User: The target is a PAS domain-containing protein from Planococcaceae.

Target sequence: MEKIGFFIQNFMEVLMDQAAIVAPDGTILYTNPEWDLYHLNQVETAPLFTGENIFDLKTSTEVEQLSEGLTNLKQRTTDEVKIRIDAAHQLVARRCLLDSDKEGFVLFNREITAYAN

Starting minibinder: SAEAARAFRDRMEELVDEYLPREPASTIDFAKALIRGISDEHAERNLPKLRVLLEQVREAQRRQ

Predicted complex (target, then binder):
Amino acid sequence: MEKIGFFIQNFMEVLMDQAAIVAPDGTILYTNPEWDLYHLNQVETAPLFTGENIFDLKTSTEVEQLSEGLTNLKQRTTDEVKIRIDAAHQLVARRCLLDSDKEGFVLFNREITAYAN
Amino acid sequence: SAEAARAFRDRMEELVDEYLPREPASTIDFAKALIRGISDEHAERNLPKLRVLLEQVREAQRRQ
Repeated sequence: MEKIGFFIQNFMEVLMDQAAIVAPDGTILYTNPEWDLYHLNQVETAPLFTGENIFDLKTSTEVEQLSEGLTNLKQRTTDEVKIRIDAAHQLVARRCLLDSDKEGFVLFNREITAYAN
Repeated sequence: SAEAARAFRDRMEELVDEYLPREPASTIDFAKALIRGISDEHAERNLPKLRVLLEQVREAQRRQ
């Protein structure tokens, strides 16, 4: 991603949270080290790396919730969307500007407290 | 605590505004979206990492 800005790339690199940048069509444009490390250790899920599409989640319910959530972010009816993807994790999404006139999304893969499950 | 985490995120946004006045508005907005998405658990530890990065950017800008 040679055009999103050097500062953003470096911030993503040092960020402790698992993060990915996603285009409006669901294409994963960039993933940070924490995101990559987590997903490299997943045996049974589709790989969610750069070039893949975030809508390749396995269930139609997850796809519908993600699609609705991203539409709400684009329409500015909400600033943050949380989508439960399994017992241990949720995706948290926010709108961002990829450049002066192109919007996208930043997604965080966030752990849910294991003790409650 | 959630209040402490909010304070750390608020401080990070203040640093972005202070350190990056010459960056495009889209970069500043993007940085704030990242900050606002940081988990409460990681907010405190992400602040010094952001500060170091911002100092490096400011230093580079001053030498131009």

Advisor: Every structure and outcome discussed here is a computed prediction, and none rests on a binding measurement.

User: What happens when the binder gets the mutation L20W?

Advisor: Predicted affinity decreases with L20W. The loop residue L20 rests against the target's F7, and tryptophan reaches the target's F11 as well. However, the binder's L53 and L54 lose their contact with F7, which suggests that the bulky ring disturbs the packing around it. The starting design remains the parent, the design on which the next candidate is built.

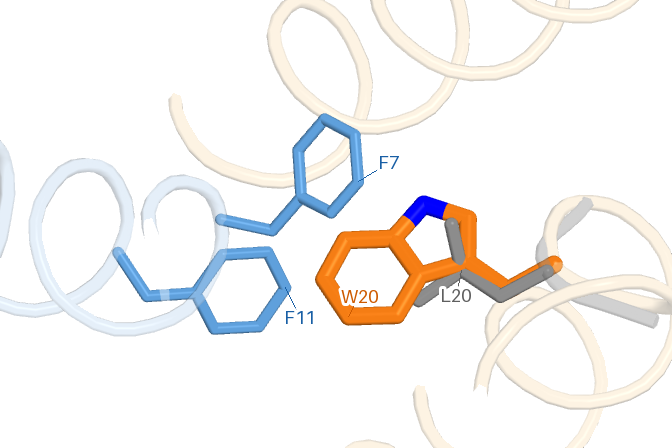
L20W is shown beside target F7 and F11, with the old side chain gray, the new one orange and the target's residues blue. The close-ups each come from a single predicted structure, whose polar contacts are dashed; some don't hold up in repeat predictions, and the text doesn't count them.

User: How does I38V fare?

Advisor: I38V is predicted to be harmful and is dropped. In the loop between the binder's second and third helices, I38 leans on the target's L15. Valine, one carbon smaller, only grazes target L15, D17, F108 and R110. Looser hydrophobic packing may contribute to the loss in this parent.

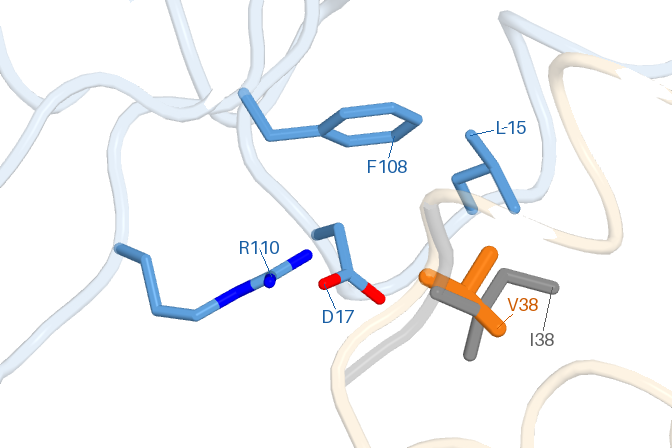
I38V is shown with target L15, D17, F108 and R110.

User: What about R45V, K49L and L50T together?

Advisor: Predicted affinity decreases sharply, so the parent stays. All three lie in the binder's third helix. V45 still meets the target's M16 and T50 the target's F11, but L49 only brushes target V14, where lysine lies against both V14 and M16. Threonine may also be a poorer partner than leucine for an aromatic ring, though no single mutation can be blamed.

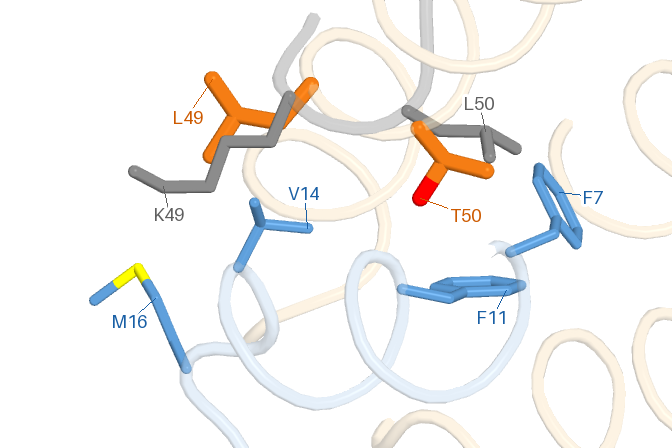
L50T and K49L appear with target F7, F11, V14 and M16.

User: What does F30Q do?

Advisor: F30Q is predicted to be helpful. In the second helix, F30 sits against the target's I8, I21, C96 and L98. Glutamine keeps the contacts with I8 and C96 and forms a hydrogen bond to the backbone of target L97. Nearby, binder S26 gains a hydrogen bond to target D99, and binder A33 meets target V106. The site looks hydrophobic, but it also offers backbone groups, which a slimmer, polar side chain can apparently use. This candidate becomes the parent.

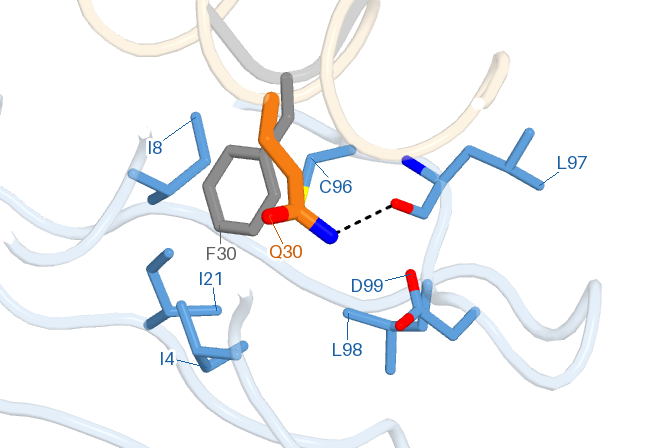
F30Q is drawn among target residues including I8, I21, C96, L97 and L98.

User: And H42N on that parent?

Advisor: H42N brings a large decrease in predicted affinity and is not kept. H42, in the third helix, touches the target's M16 and D17 and hydrogen-bonds to D17. The candidate has no reliably predicted binding position, so there are no new contacts to explain the loss.

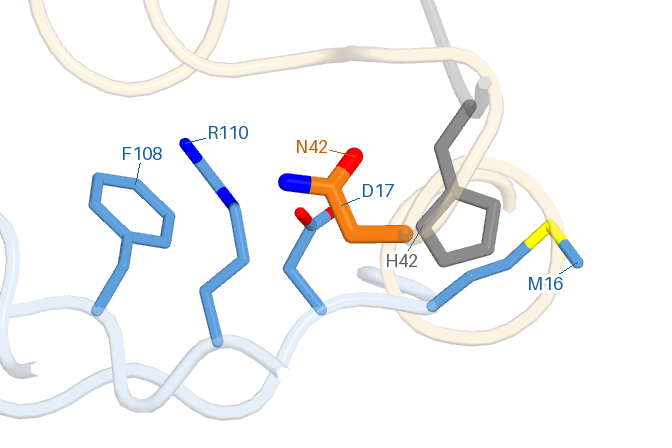
H42N is overlaid on the parent's pose near target M16, D17, F108 and R110.

User: What comes of combining A25V, R45L and K49G?

Advisor: The combination is predicted to be very harmful, and the parent is unchanged. In the parent, A25 skims the target's L97, R45 lies against target M16, and K49 both touches target V14 and bonds to its backbone. The candidate cannot be placed with confidence. Glycine removes a side chain and tends to destabilize helices, but its share of the damage is unknown.

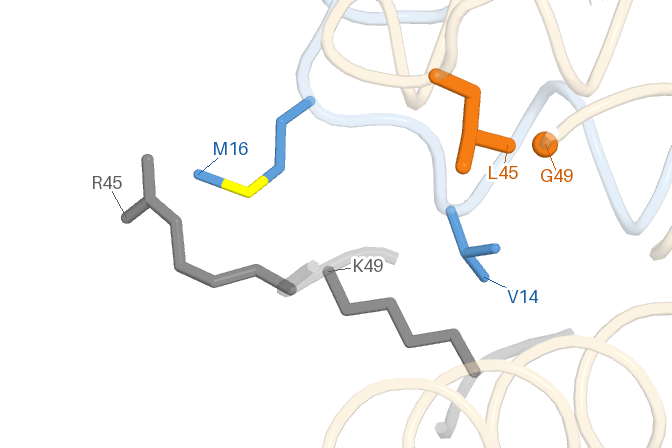
K49G and R45L are superimposed on the parent's pose beside target V14 and M16.

User: How does I38V behave now that the parent carries Q30?

Advisor: This time I38V is predicted to be harmless, with no clear gain, so I38 stays. Valine again trades firm contact with target L15 for glancing contacts around it. Those contacts do not explain why the outcome differs from before; the cost of a mutation seems to depend on the rest of the binder.

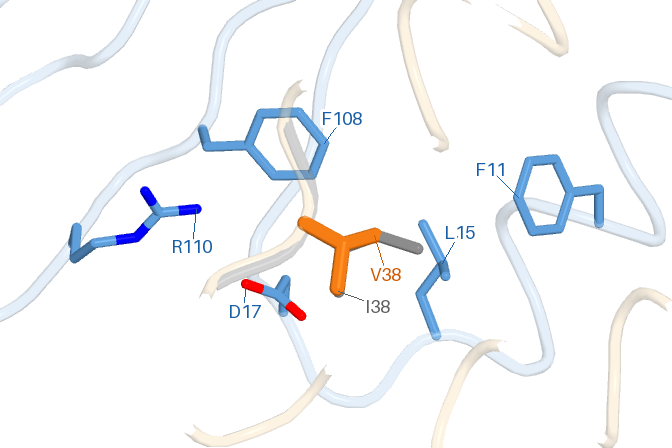
I38V appears with target F11, L15, D17, F108 and R110.

User: What is the effect of Q30Y?

Advisor: Predicted affinity decreases greatly with Q30Y, and glutamine is retained. Tyrosine touches the target's I8, I21, C96, L97 and L98, but lacks glutamine's hydrogen bond to the L97 backbone. Binder S26 also loses its bond to target D99. Broader packing apparently cannot make up for these polar interactions.

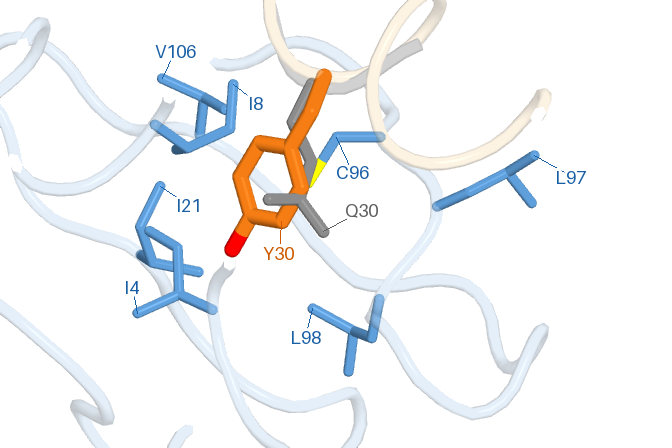
Q30Y is shown among target residues including I8, I21, C96, L97 and L98.

User: Suppose L20F, S26K and H42Y come in together?

Advisor: Predicted affinity is about the same, and the parent stays. F20 keeps leucine's contact with target F7. In the second helix, where S26 bonds to target D99, K26 bonds to the D99 backbone and forms a salt bridge with target D101. Y42 exchanges the hydrogen bond to target D17 for one to the backbone of target L15. The binder shifts, and its D29 lets go of target L97, so gains and losses may cancel.

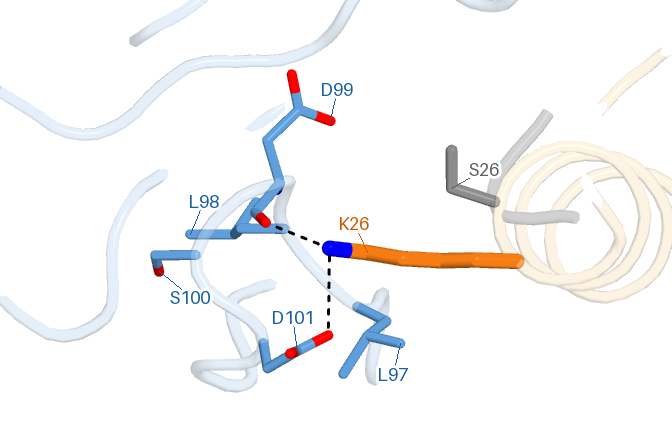
S26K is shown along target L97 to D101, with the parent laid onto the new pose.

User: What about H42N, K49I and Q61R as a set?

Advisor: Predicted affinity increases greatly, and this candidate becomes the parent. All three sit in the third helix. N42 touches target M16 and D17 and bonds to D17, as histidine does. I49 rests on target V14 without lysine's backbone hydrogen bond, and position 61 has no consistent target contact before or after. The contacts do not account for so large a gain. Since H42N alone is predicted to be very harmful, its effect appears to depend on its companions.

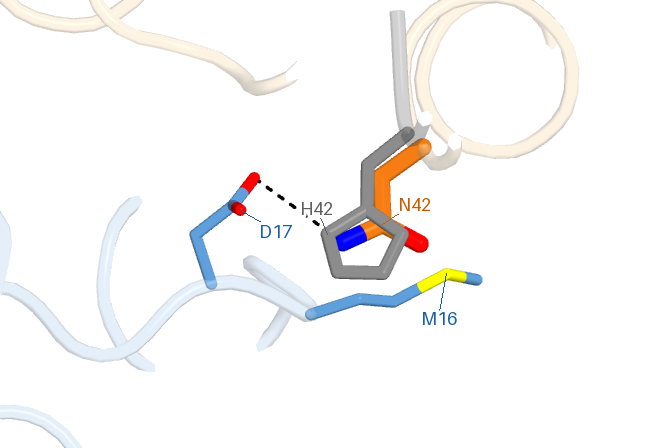
H42N is drawn with target M16 and D17.

User: How does N46Q turn out?

Advisor: N46Q is predicted to be helpful and is carried forward. In the parent's third helix, N46 hydrogen-bonds to the backbone of target V14. Glutamine bonds to the backbones of both V14 and M16 and lies against L15 between them. Its extra methylene probably gives the amide the reach to engage this stretch of the target more fully.

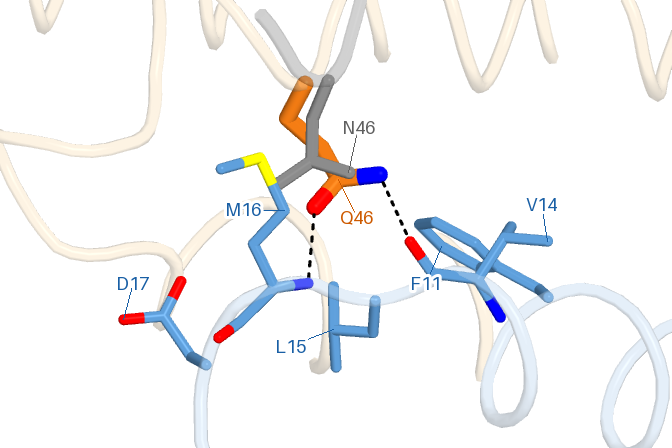
N46Q appears beside target F11, V14, L15, M16 and D17.

User: What follows from I38E?

Advisor: I38E causes a steep decrease in predicted affinity and is discarded. The binder adopts a different pose, in which E38 meets the target's F7, whereas I38 meets its L15. A plausible reading is that a charged carboxylate is poorly tolerated in the hydrophobic spot that isoleucine fills.

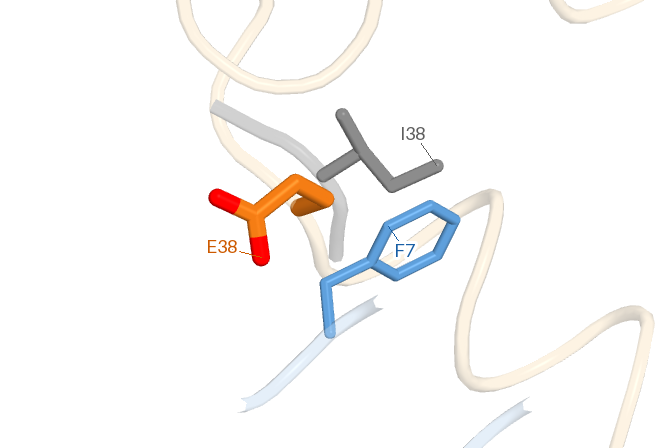
I38E is shown with target F7, with the parent laid onto the new pose.

User: And A31W?

Advisor: A31W is predicted to be harmful, so alanine stays. From the second helix, A31 only just reaches the target's F7, I8 and F11. Tryptophan makes real contact with them, but binder L20 loses F7, and binder S26 loses its packing against target L98 and D99. Filling this space seems to displace useful contacts elsewhere.

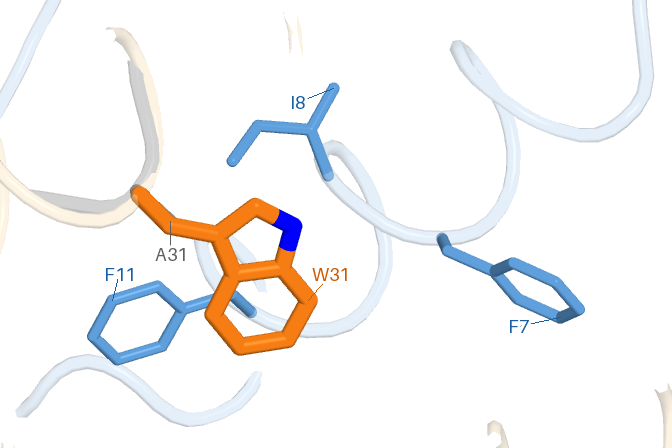
A31W is drawn against target F7, I8 and F11.

User: What do A25I, S26L and I35V do together?

Advisor: They are predicted to be strongly harmful, and none is kept. In the parent's second helix, A25 grazes target L97, S26 lies along target L97 to D99 and bonds to D99, and I35 meets target F11. Leucine's side chain cannot make serine's hydrogen bond, and valine has less reach than isoleucine. With no dependable pose for the candidate, though, the cause remains open.

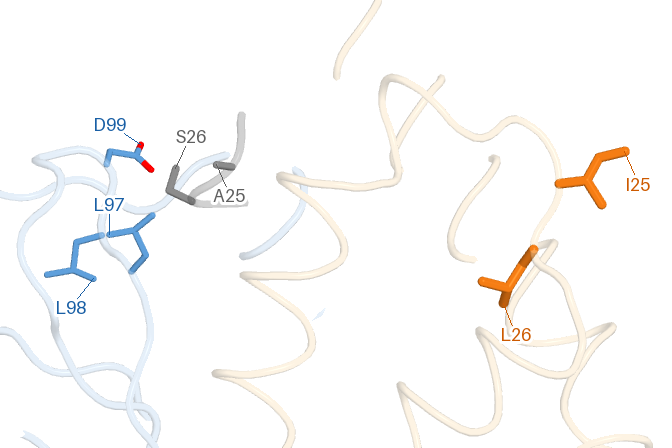
S26L and A25I are overlaid on the parent's pose near target L97, L98 and D99.

User: What if I49K restores the original lysine?

Advisor: Predicted affinity decreases sharply with I49K, so I49 stays. Isoleucine lies against the target's V14 and M16 in this parent, while the lysine candidate has no trustworthy pose. This isolates one member of the earlier set of three and suggests that a branched hydrophobic residue matters here, at least alongside N42. Lysine does allow a bound pose in the earlier parents, which carry H42.

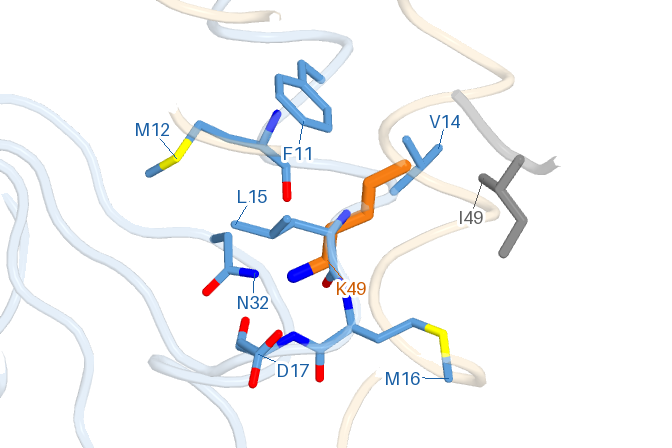
I49K is superimposed on the parent's pose among target residues including V14, L15 and M16.

User: How about A33G?

Advisor: A33G leaves predicted affinity essentially unchanged, and the parent is retained. A33, in the second helix, touches the target's V106, whereas glycine only skims target R94, V106 and F108. Binder L34 gains contact with F108, which may offset the missing methyl group.

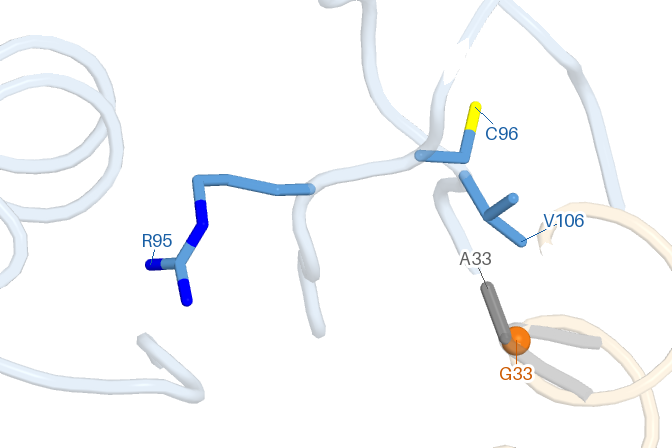
A33G appears with target R95, C96 and V106.

User: What does Q30R do?

Advisor: Q30R is predicted to be very harmful and is not adopted. Arginine keeps glutamine's contacts with target I8, C96 and L97 and adds hydrogen bonds to the backbones of target I4 and L98. Elsewhere, binder T27 loses target F7 and binder S39 loses target R110. The contacts alone do not explain so large a drop; confining a long, charged side chain in a largely hydrophobic site may cost more than the bonds return.

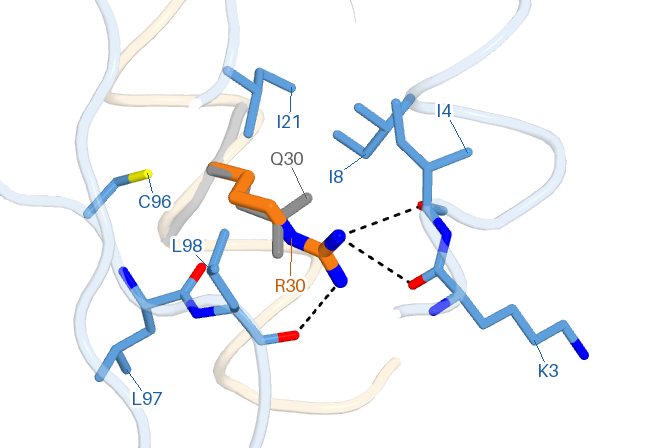
Q30R is shown among target residues including I4, I8, C96, L97 and L98.

User: Which design is best overall, and what does this target want from a binder?

Advisor: The best is the candidate carrying F30Q, H42N, N46Q, K49I and Q61R. Its predicted affinity is far above that of the starting design, and its interface is modelled with confidence.

Final sequence: SAEAARAFRDRMEELVDEYLPREPASTIDQAKALIRGISDENAERQLPILRVLLEQVREARRRQ

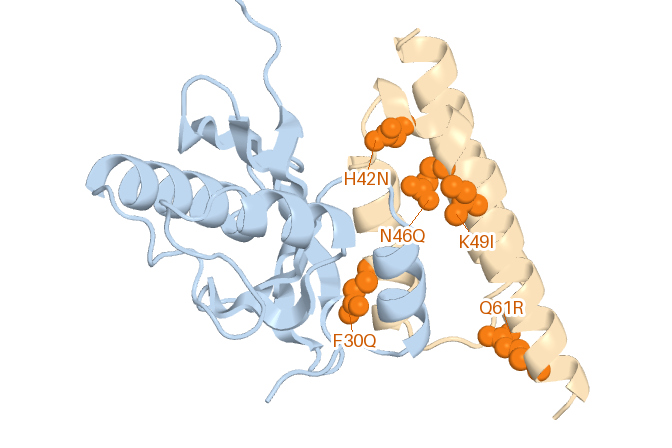
The final complex shows the target in pale blue and the binder in pale orange, with side chains that differ from the start as orange spheres.

The predictions favor moderately sized hydrophobic side chains over the target's helix and the loop after it. Binder L20, L53, L54 and V57 cover target F7, binder L34, I35, L50 and L53 surround target F11, and binder I38 meets target L15. Isoleucine is strongly preferred to lysine at binder position 49, against target V14 and M16, when N42 is present.

Around that patch, they favor neutral polar side chains of suitable length. Binder Q30 bonds to the backbone of target L97, and binder Q46 to the backbones of target V14 and M16, each supported by a single mutation. Binder S26 bonds to target D99, and binder S39 and N42 to target D17, although N42 is favored only together with I49.

They disfavor tryptophan at binder positions 20 and 31, an aromatic ring or arginine in place of Q30, and glutamate at position 38. On this target, a larger side chain that touches more of the surface is often predicted to bind less well than a smaller one that leaves its neighbors' contacts intact.